Researcher: The target is S23 ribosomal protein: MSELIPKHGGFRKLRSFQVAQQVYDGTVYFCNRFIDKRSRTHDQMVQAARSGVQNIAEGSLAAATSKKMELKLTGVARASLGELLMDYEDYLRQRGLEKWSKEHPKARKIRDARPETVNWTLFGDRSDEELANIMICLINQASYLLWKQMQRLEQDFLNEGGFTERIYHARKQKRGY

The starting design is a 70-residue minibinder: MTKRETIRFLLRMLRKLNAGDEEITDEEWDILEEIARYIDEKSNKDDPEDQYIVALFSSIYMVILYIIQN

The predicted pose of the binder on its target:
């Protein structure tokens, strides 16, 4: 059942998409409960989550025809989710709330849960601290899945050798010698 | 730069480059070179934050290569 991976670019069955979709739905829920609608943070968080989901879908669709476009779109998705992660971490830090370690019992439960079973309307009794930590866990899961996908695709472009020499050479090439 | 500041810089660069803003300033290049040196010389492969920094940096490097070739 959990091994039904689409063969023809059906992004809706990808675990990365499913987790990211729950991140988006959960972020809309979180922002509606805890973030002033007039705040730029509200729009920025919702847009970052939406961008994550959309670029995963677009990257999967591009996979059939362009490895480079898949890498680019997947990279945008990772960047959007990374920005959203920092927004939740900032939320906790700015309010003196606890961020769960990976070993926290509730964090472990989230990692074991299936994303398709989440119904955010059933979380109405949860605090902003708990929900932000759940979102951090889900974002990390989505980002890890995307990292694995990108690592496989990046194999031909990343090999042995230091990044110091690679970036120096890239800088010279961008200038045109 | 702290690791948090490094991650925020890398995320900003990745978003900028993928959105089509392909000009990399000398200041941005200097920071990228500093991060590359950190990765090569001081990063801890068992530290989750360093793993994330390496992953983000690798993604940026791939986008830069794409830009240079096109």
């Amino acid at each position: 059942m959990s091994e039904l991976i689409p063969k023809h670019g059906g992004f809706r069955k990808l675990r990365s998409f499913q987790v990211a979709q729950q991140v988006y739905d959960g972020t809309v829920y979180f922002c509606n409960r805890f973030i002033d609608k007039r705040s730029r943070t509200h729009d920025q968080m919702v847009q970052a989550a939406r961008s994550g989901v959309q670029n995963i879908a677009e990257g999967s669709l591009a996979a059939a025809t362009s490895k480079k476009m898949e890498l680019k779109l997947t990279g945008v998705a990772r960047a959007s989710l990374g920005e959203l992660l920092m927004d939740y971490e900032d939320y906790l830090r700015q309010r003196g709330l606890e961020k769960w370690s990976k070993e926290h019992p509730k964090a472990r439960k989230i990692r074991d849960a299936r994303p398709e079973t989440v119904n955010w309307t059933l979380f109405g009794d949860r605090s902003d601290e708990e929900l932000a930590n759940i979102m951090i866990c889900l974002i990390n899961q989505a980002s890890y899945l995307l990292w694995k996908q990108m690592q496989r695709l990046e194999q031909d472009f990343l090999n042995e050798g230091g990044f110091t020499e690679r970036i120096y050479h890239a800088r010279k090439q961008k200038r045109g010698y | 730069m702290t690791k948090r500041e490094t991650i925020r810089f890398l995320l900003r660069m990745l978003r900028k480059l993928n959105a089509g803003d392909e000009e990399i300033t000398d200041e941005e290049w200097d920071i990228l070179e500093e991060i590359a040196r950190y990765i090569d010389e001081k990063s801890n492969k068992d530290d989750p934050e360093d793993q994330y920094i390496v992953a983000l940096f690798s993604s940026i490097y791939m986008v830069i290569l794409y830009i240079i070739q096109n």

What does the site look like?

Modeller: It is mostly helical. Binder helix 1 lies along target Gly75, Ala79, Gly82 and Met86. Helix 2 meets target Phe163, Ile167 and Arg171, while helix 3 reaches target Arg78, Glu154 and Phe157. All structures and binding outcomes here come from computation rather than experiment. Each candidate is compared with the parent sequence, the best design so far.

Researcher: What does D40Q do in helix 2?

Modeller: Predicted binding is essentially unchanged, so Asp40 stays. Both side chains hydrogen-bond to target Thr164 and the backbone of Phe163 and Thr164, suggesting that the charge is dispensable.

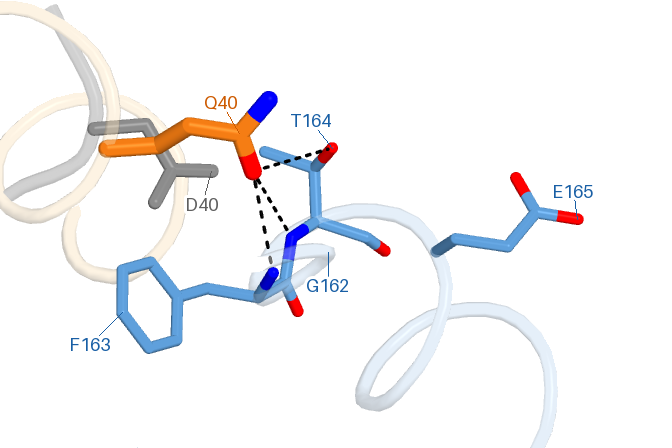
D40Q beside target Gly162, Phe163 and Thr164, with the old side chain gray, the new one orange and target residues blue. Each close-up shows one of several predicted models, with close polar atoms joined by dashes; the description keeps to bonds found in a majority of the models.

Researcher: And D40Y?

Modeller: That ranks lower. The hydrogen bonds of Asp40 give way to a tyrosine with no reliable placement, perhaps because the ring is too bulky so near the target backbone.

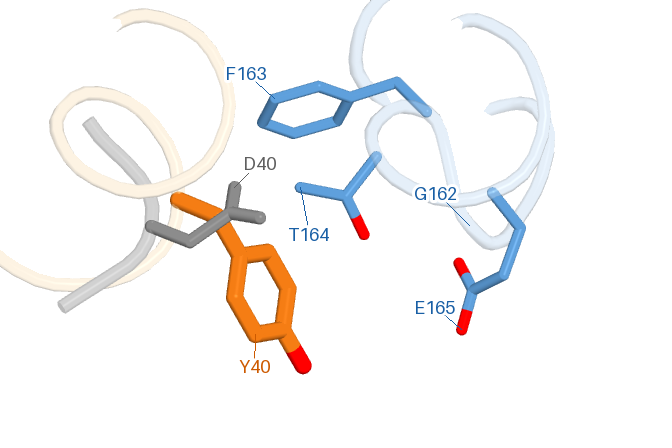
D40Y beside target Gly162, Phe163 and Thr164.

Researcher: What about S59N in helix 3?

Modeller: It is expected to enhance affinity greatly, and this candidate becomes the parent sequence. Asparagine keeps serine's hydrogen bond to target Arg78, and binder Val63 gains contact with target Leu71. The longer amide may fit better, though these small changes hardly explain so large a gain.

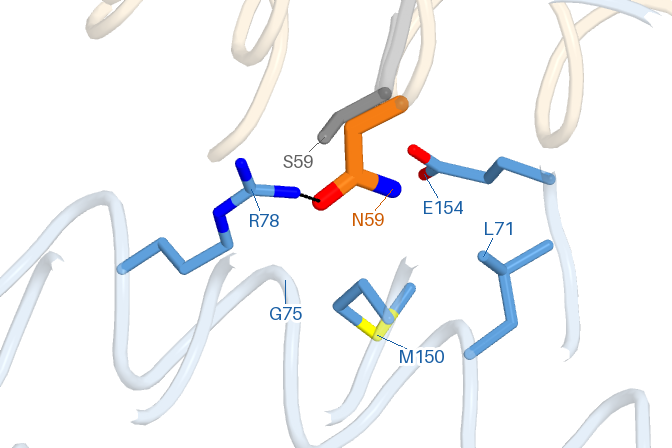
S59N with target Leu71, Gly75 and Arg78.

Researcher: How does D30P+F57V fare?

Modeller: Predicted binding is sharply reduced. Binder Asp30 forms a salt bridge with target Arg171, and Phe57 rests against target Phe163 and Ile167. Neither replacement can be placed confidently. Proline may disrupt helix 2 and valine may leave a hydrophobic gap, but their effects cannot be separated.

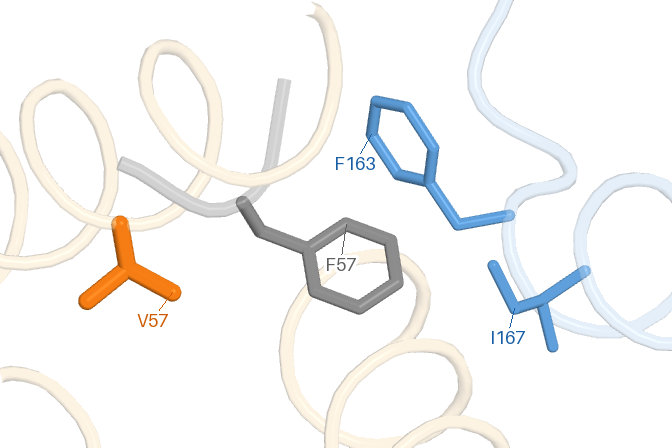
F57V overlaid on the parent pose, with target Phe163 and Ile167.

Researcher: And N18Q+R37F?

Modeller: The predicted effect is strongly negative. In the parent sequence, Asn18 touches target Lys72 and Val76, and Arg37 touches target Thr164. The new side chains have uncertain positions, so the contacts do not reveal which mutation is responsible.

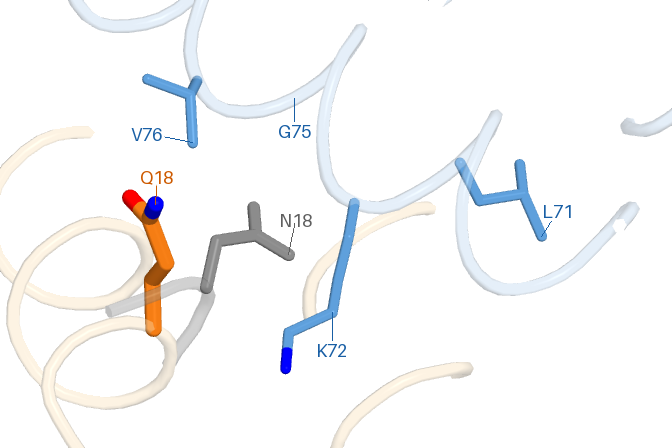
N18Q near target Lys72 and Val76.

Researcher: What happens with Y52F+M62R in helix 3?

Modeller: This candidate ranks far lower. Tyr52 only grazes the target, whereas Phe52 packs against its Gly82 and Ser143. Arg62 keeps methionine's contacts with target Leu71 and Phe157 but loses Glu154, and helix 1 sheds contacts too. A charge between hydrophobic residues may be costly, although neither mutation is tested alone.

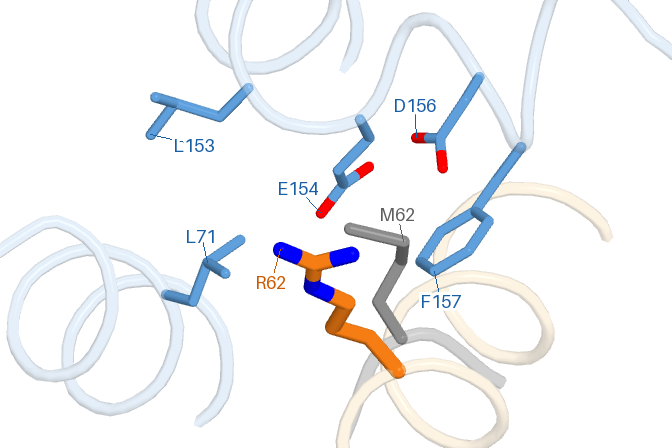
M62R among target Leu71, Glu154 and Phe157.

Researcher: What about L11R in helix 1?

Modeller: It is predicted to weaken binding substantially. Leucine covers target Ala79 and Gly82, while arginine finds no stable partner, and binder Arg4, Ile7 and Leu14 also lose contacts. This patch of small residues probably suits a compact, nonpolar side chain.

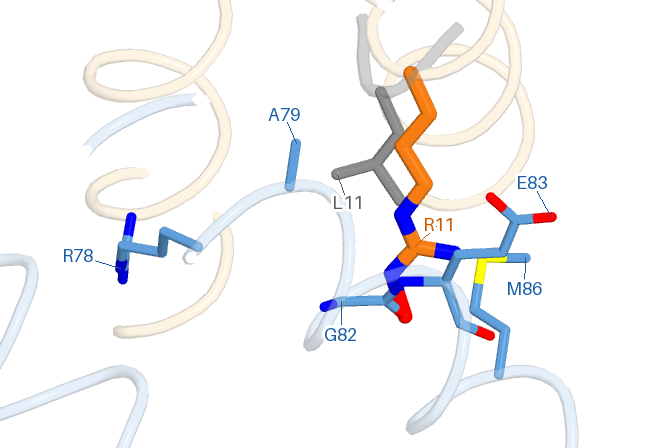
L11R facing target Ala79, Gly82 and Glu83.

Researcher: And N59M?

Modeller: Expected affinity falls steeply. Methionine cannot reproduce the amide's hydrogen bond to target Arg78, and its position is unresolved. Losing that polar partner is a plausible cause.

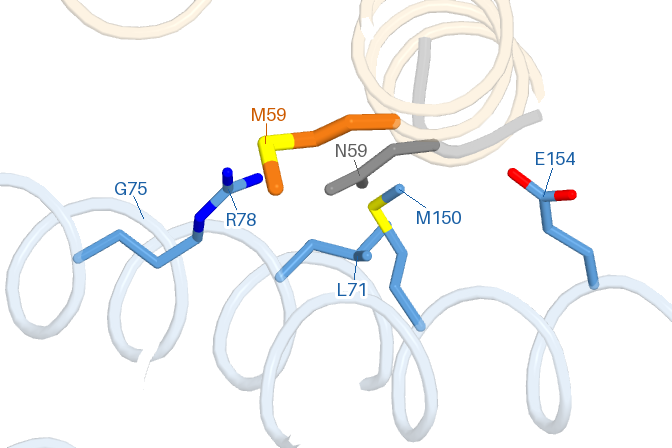
N59M with target Leu71, Arg78 and Met150.

Researcher: What does R15E+W29D do?

Modeller: Predicted binding is much reduced. Binder Arg15 bonds with target Ser80 and Glu83, while Trp29 lies across target Ile167, Ala170, Arg171 and Lys174. Neither new residue has a dependable placement. Glutamate may repel target Glu83, and aspartate lacks tryptophan's broad packing surface. Either or both could matter.

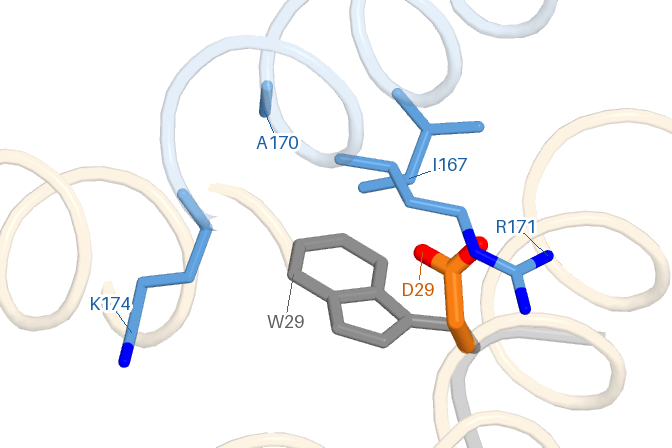
W29D overlaid on the parent pose, with target Ile167, Ala170, Arg171 and Lys174.

Researcher: How about Y66R, near the end of helix 3?

Modeller: It ranks much lower. Tyrosine leans on target Lys68, whereas arginine cannot be located with confidence. Repulsion between the two positive charges is one possible reason.

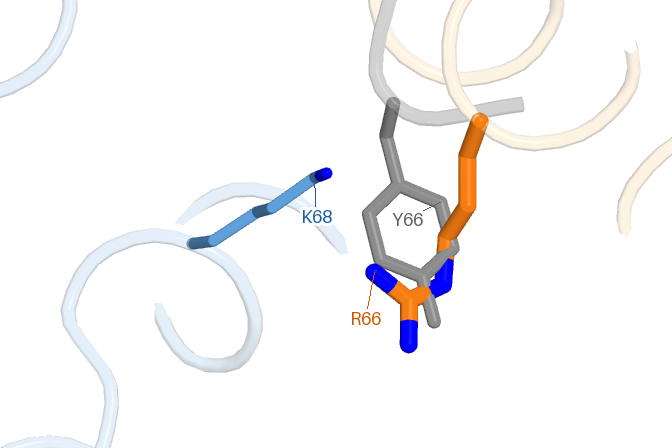
Y66R beside target Lys68.

Researcher: And L11I?

Modeller: Predicted binding is improved, and Ile11 joins the parent sequence. It retains leucine's packing against target Ala79 and Gly82 and adds Glu83. Isoleucine is still nonpolar but branches closer to the backbone, which may suit this shallow surface. Contacts elsewhere come and go, so the cause may not be wholly local.

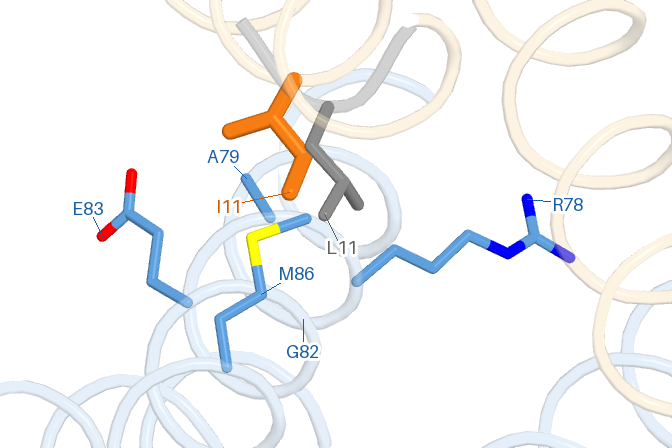
L11I facing target Ala79, Gly82 and Glu83.

Researcher: What happens with R15Y+S58T?

Modeller: The pair is predicted to strengthen binding, and both mutations are carried forward. Tyr15 trades arginine's salt bridge with target Glu83 for a hydrogen bond and packing, keeps the contacts with target Ala79 and Ser80, and reaches Val76. Thr58 packs against target Glu154 and Leu158, where serine scarcely makes contact. Added packing probably helps, but neither mutation can take the credit alone.

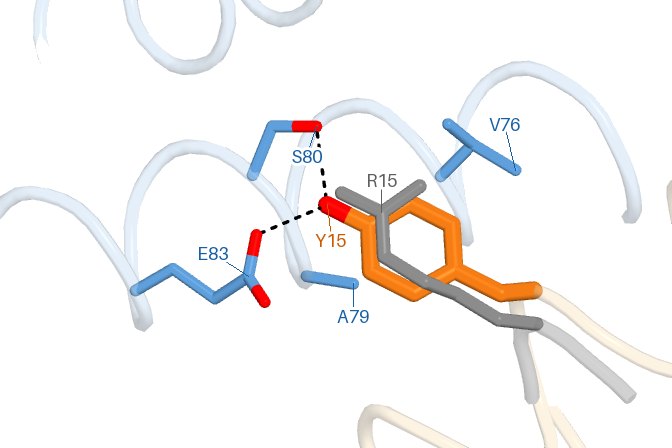
R15Y with target Val76, Ala79, Ser80 and Glu83.

Researcher: And N59Y?

Modeller: It is expected to reduce affinity markedly. In the current parent sequence, Asn59 hydrogen-bonds to target Arg78 and the Leu71 backbone. Tyrosine instead packs against target Thr74, Gly75, Arg78 and Met150 and bonds to the Leu146 backbone. That broader contact apparently cannot replace asparagine's particular hydrogen bonds and compact fit.

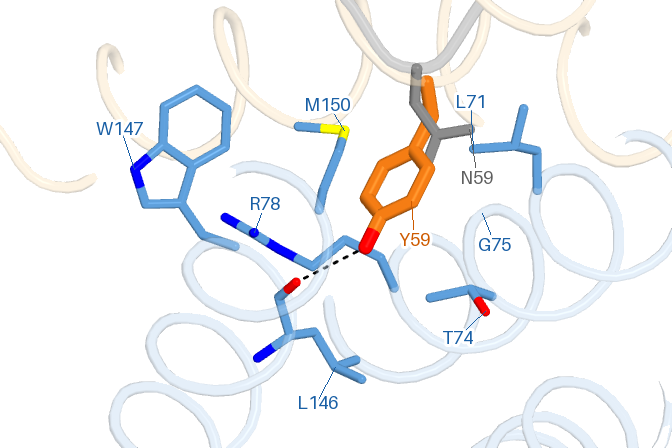
N59Y among target Leu71, Arg78, Leu146 and Met150.

Researcher: What about E22Y, in the loop after helix 1?

Modeller: The predicted effect is large and negative. Glu22 forms salt bridges with target Lys68 and Lys72, while tyrosine holds no lasting contact. The binder shifts and helix 1 loses packing, suggesting that the acidic loop helps anchor it.

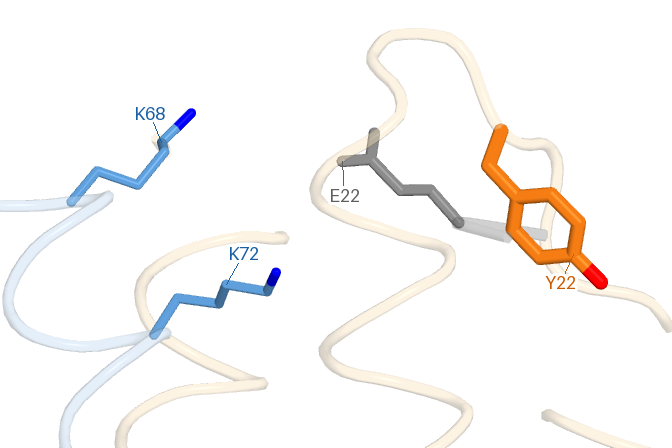
E22Y near target Lys68 and Lys72.

Researcher: How does A55G+L65K fare?

Modeller: It ranks about level, so the parent sequence stands. Alanine and glycine at binder position 55 both merely brush target Arg78 and Trp147. Lys65 exchanges leucine's packing against target Phe157 for salt bridges with Glu154 and Asp156, while binder Thr58 loses its packing. The gains and losses may cancel.

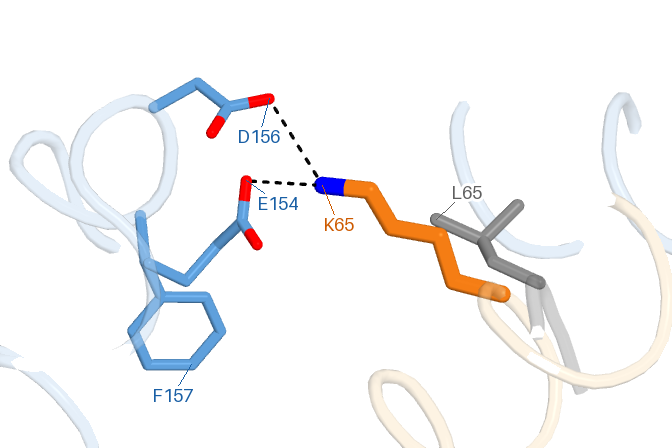
L65K with target Glu154, Asp156 and Phe157.

Researcher: And V63L?

Modeller: Predicted binding is about the same, and Val63 is kept. Both side chains contact target Leu71 and Lys72, so this spot seems to tolerate a slightly larger hydrophobic residue without benefiting.

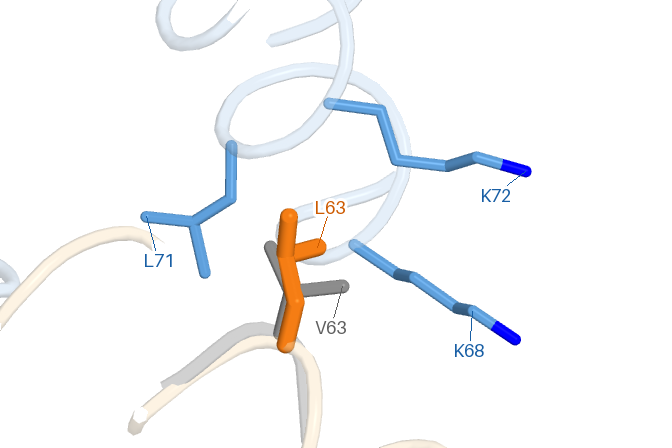
V63L beside target Lys68, Leu71 and Lys72.

Researcher: Which design is best overall?

Modeller: The one carrying L11I+R15Y+S58T+N59 from the mutations discussed, which relative to the start is L11I+R15Y+S58T+S59N. It ranks far above the starting design in predicted binding: MTKRETIRFLIRMLYKLNAGDEEITDEEWDILEEIARYIDEKSNKDDPEDQYIVALFTNIYMVILYIIQN

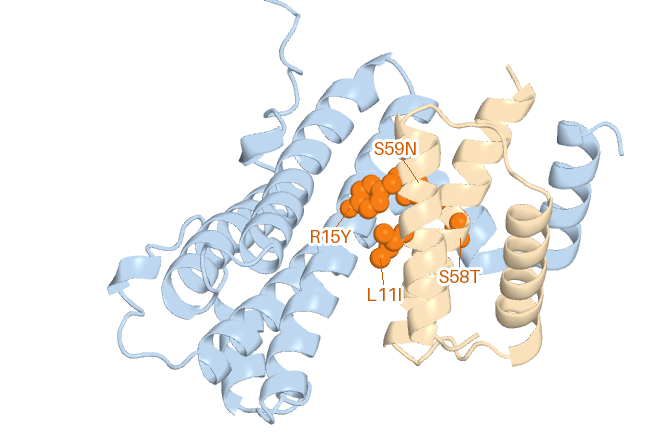
The final complex, with the target pale blue, the binder pale orange and side chains that differ from the start as orange spheres.

Researcher: What does this target want from a binder?

Modeller: On helix 1, the predictions favor a branched, nonpolar Ile11 over target Ala79 and Gly82. On helix 3, they favor a compact amide, Asn59, bonding to target Arg78 and the Leu71 backbone. Tyr15 and Thr58 are favored as a pair that adds packing. The loop does better with acidic Glu22 facing target Lys68 and Lys72, while position 40 accepts aspartate or glutamine for hydrogen bonds around target Thr164.

The modelled interface also rests on aromatic Tyr66 against target Lys68, large hydrophobic side chains at binder positions 29, 57 and 62, and helix 2 acids facing target Arg171. Apart from Tyr66, the evidence for these comes only from contacts or paired mutations.

The predictions argue against arginine at binder positions 11 and 66, tyrosine at 22 and 40, and methionine or tyrosine at 59. They favor extra packing where it leaves the anchoring polar contacts at 22, 40 and 59 in place.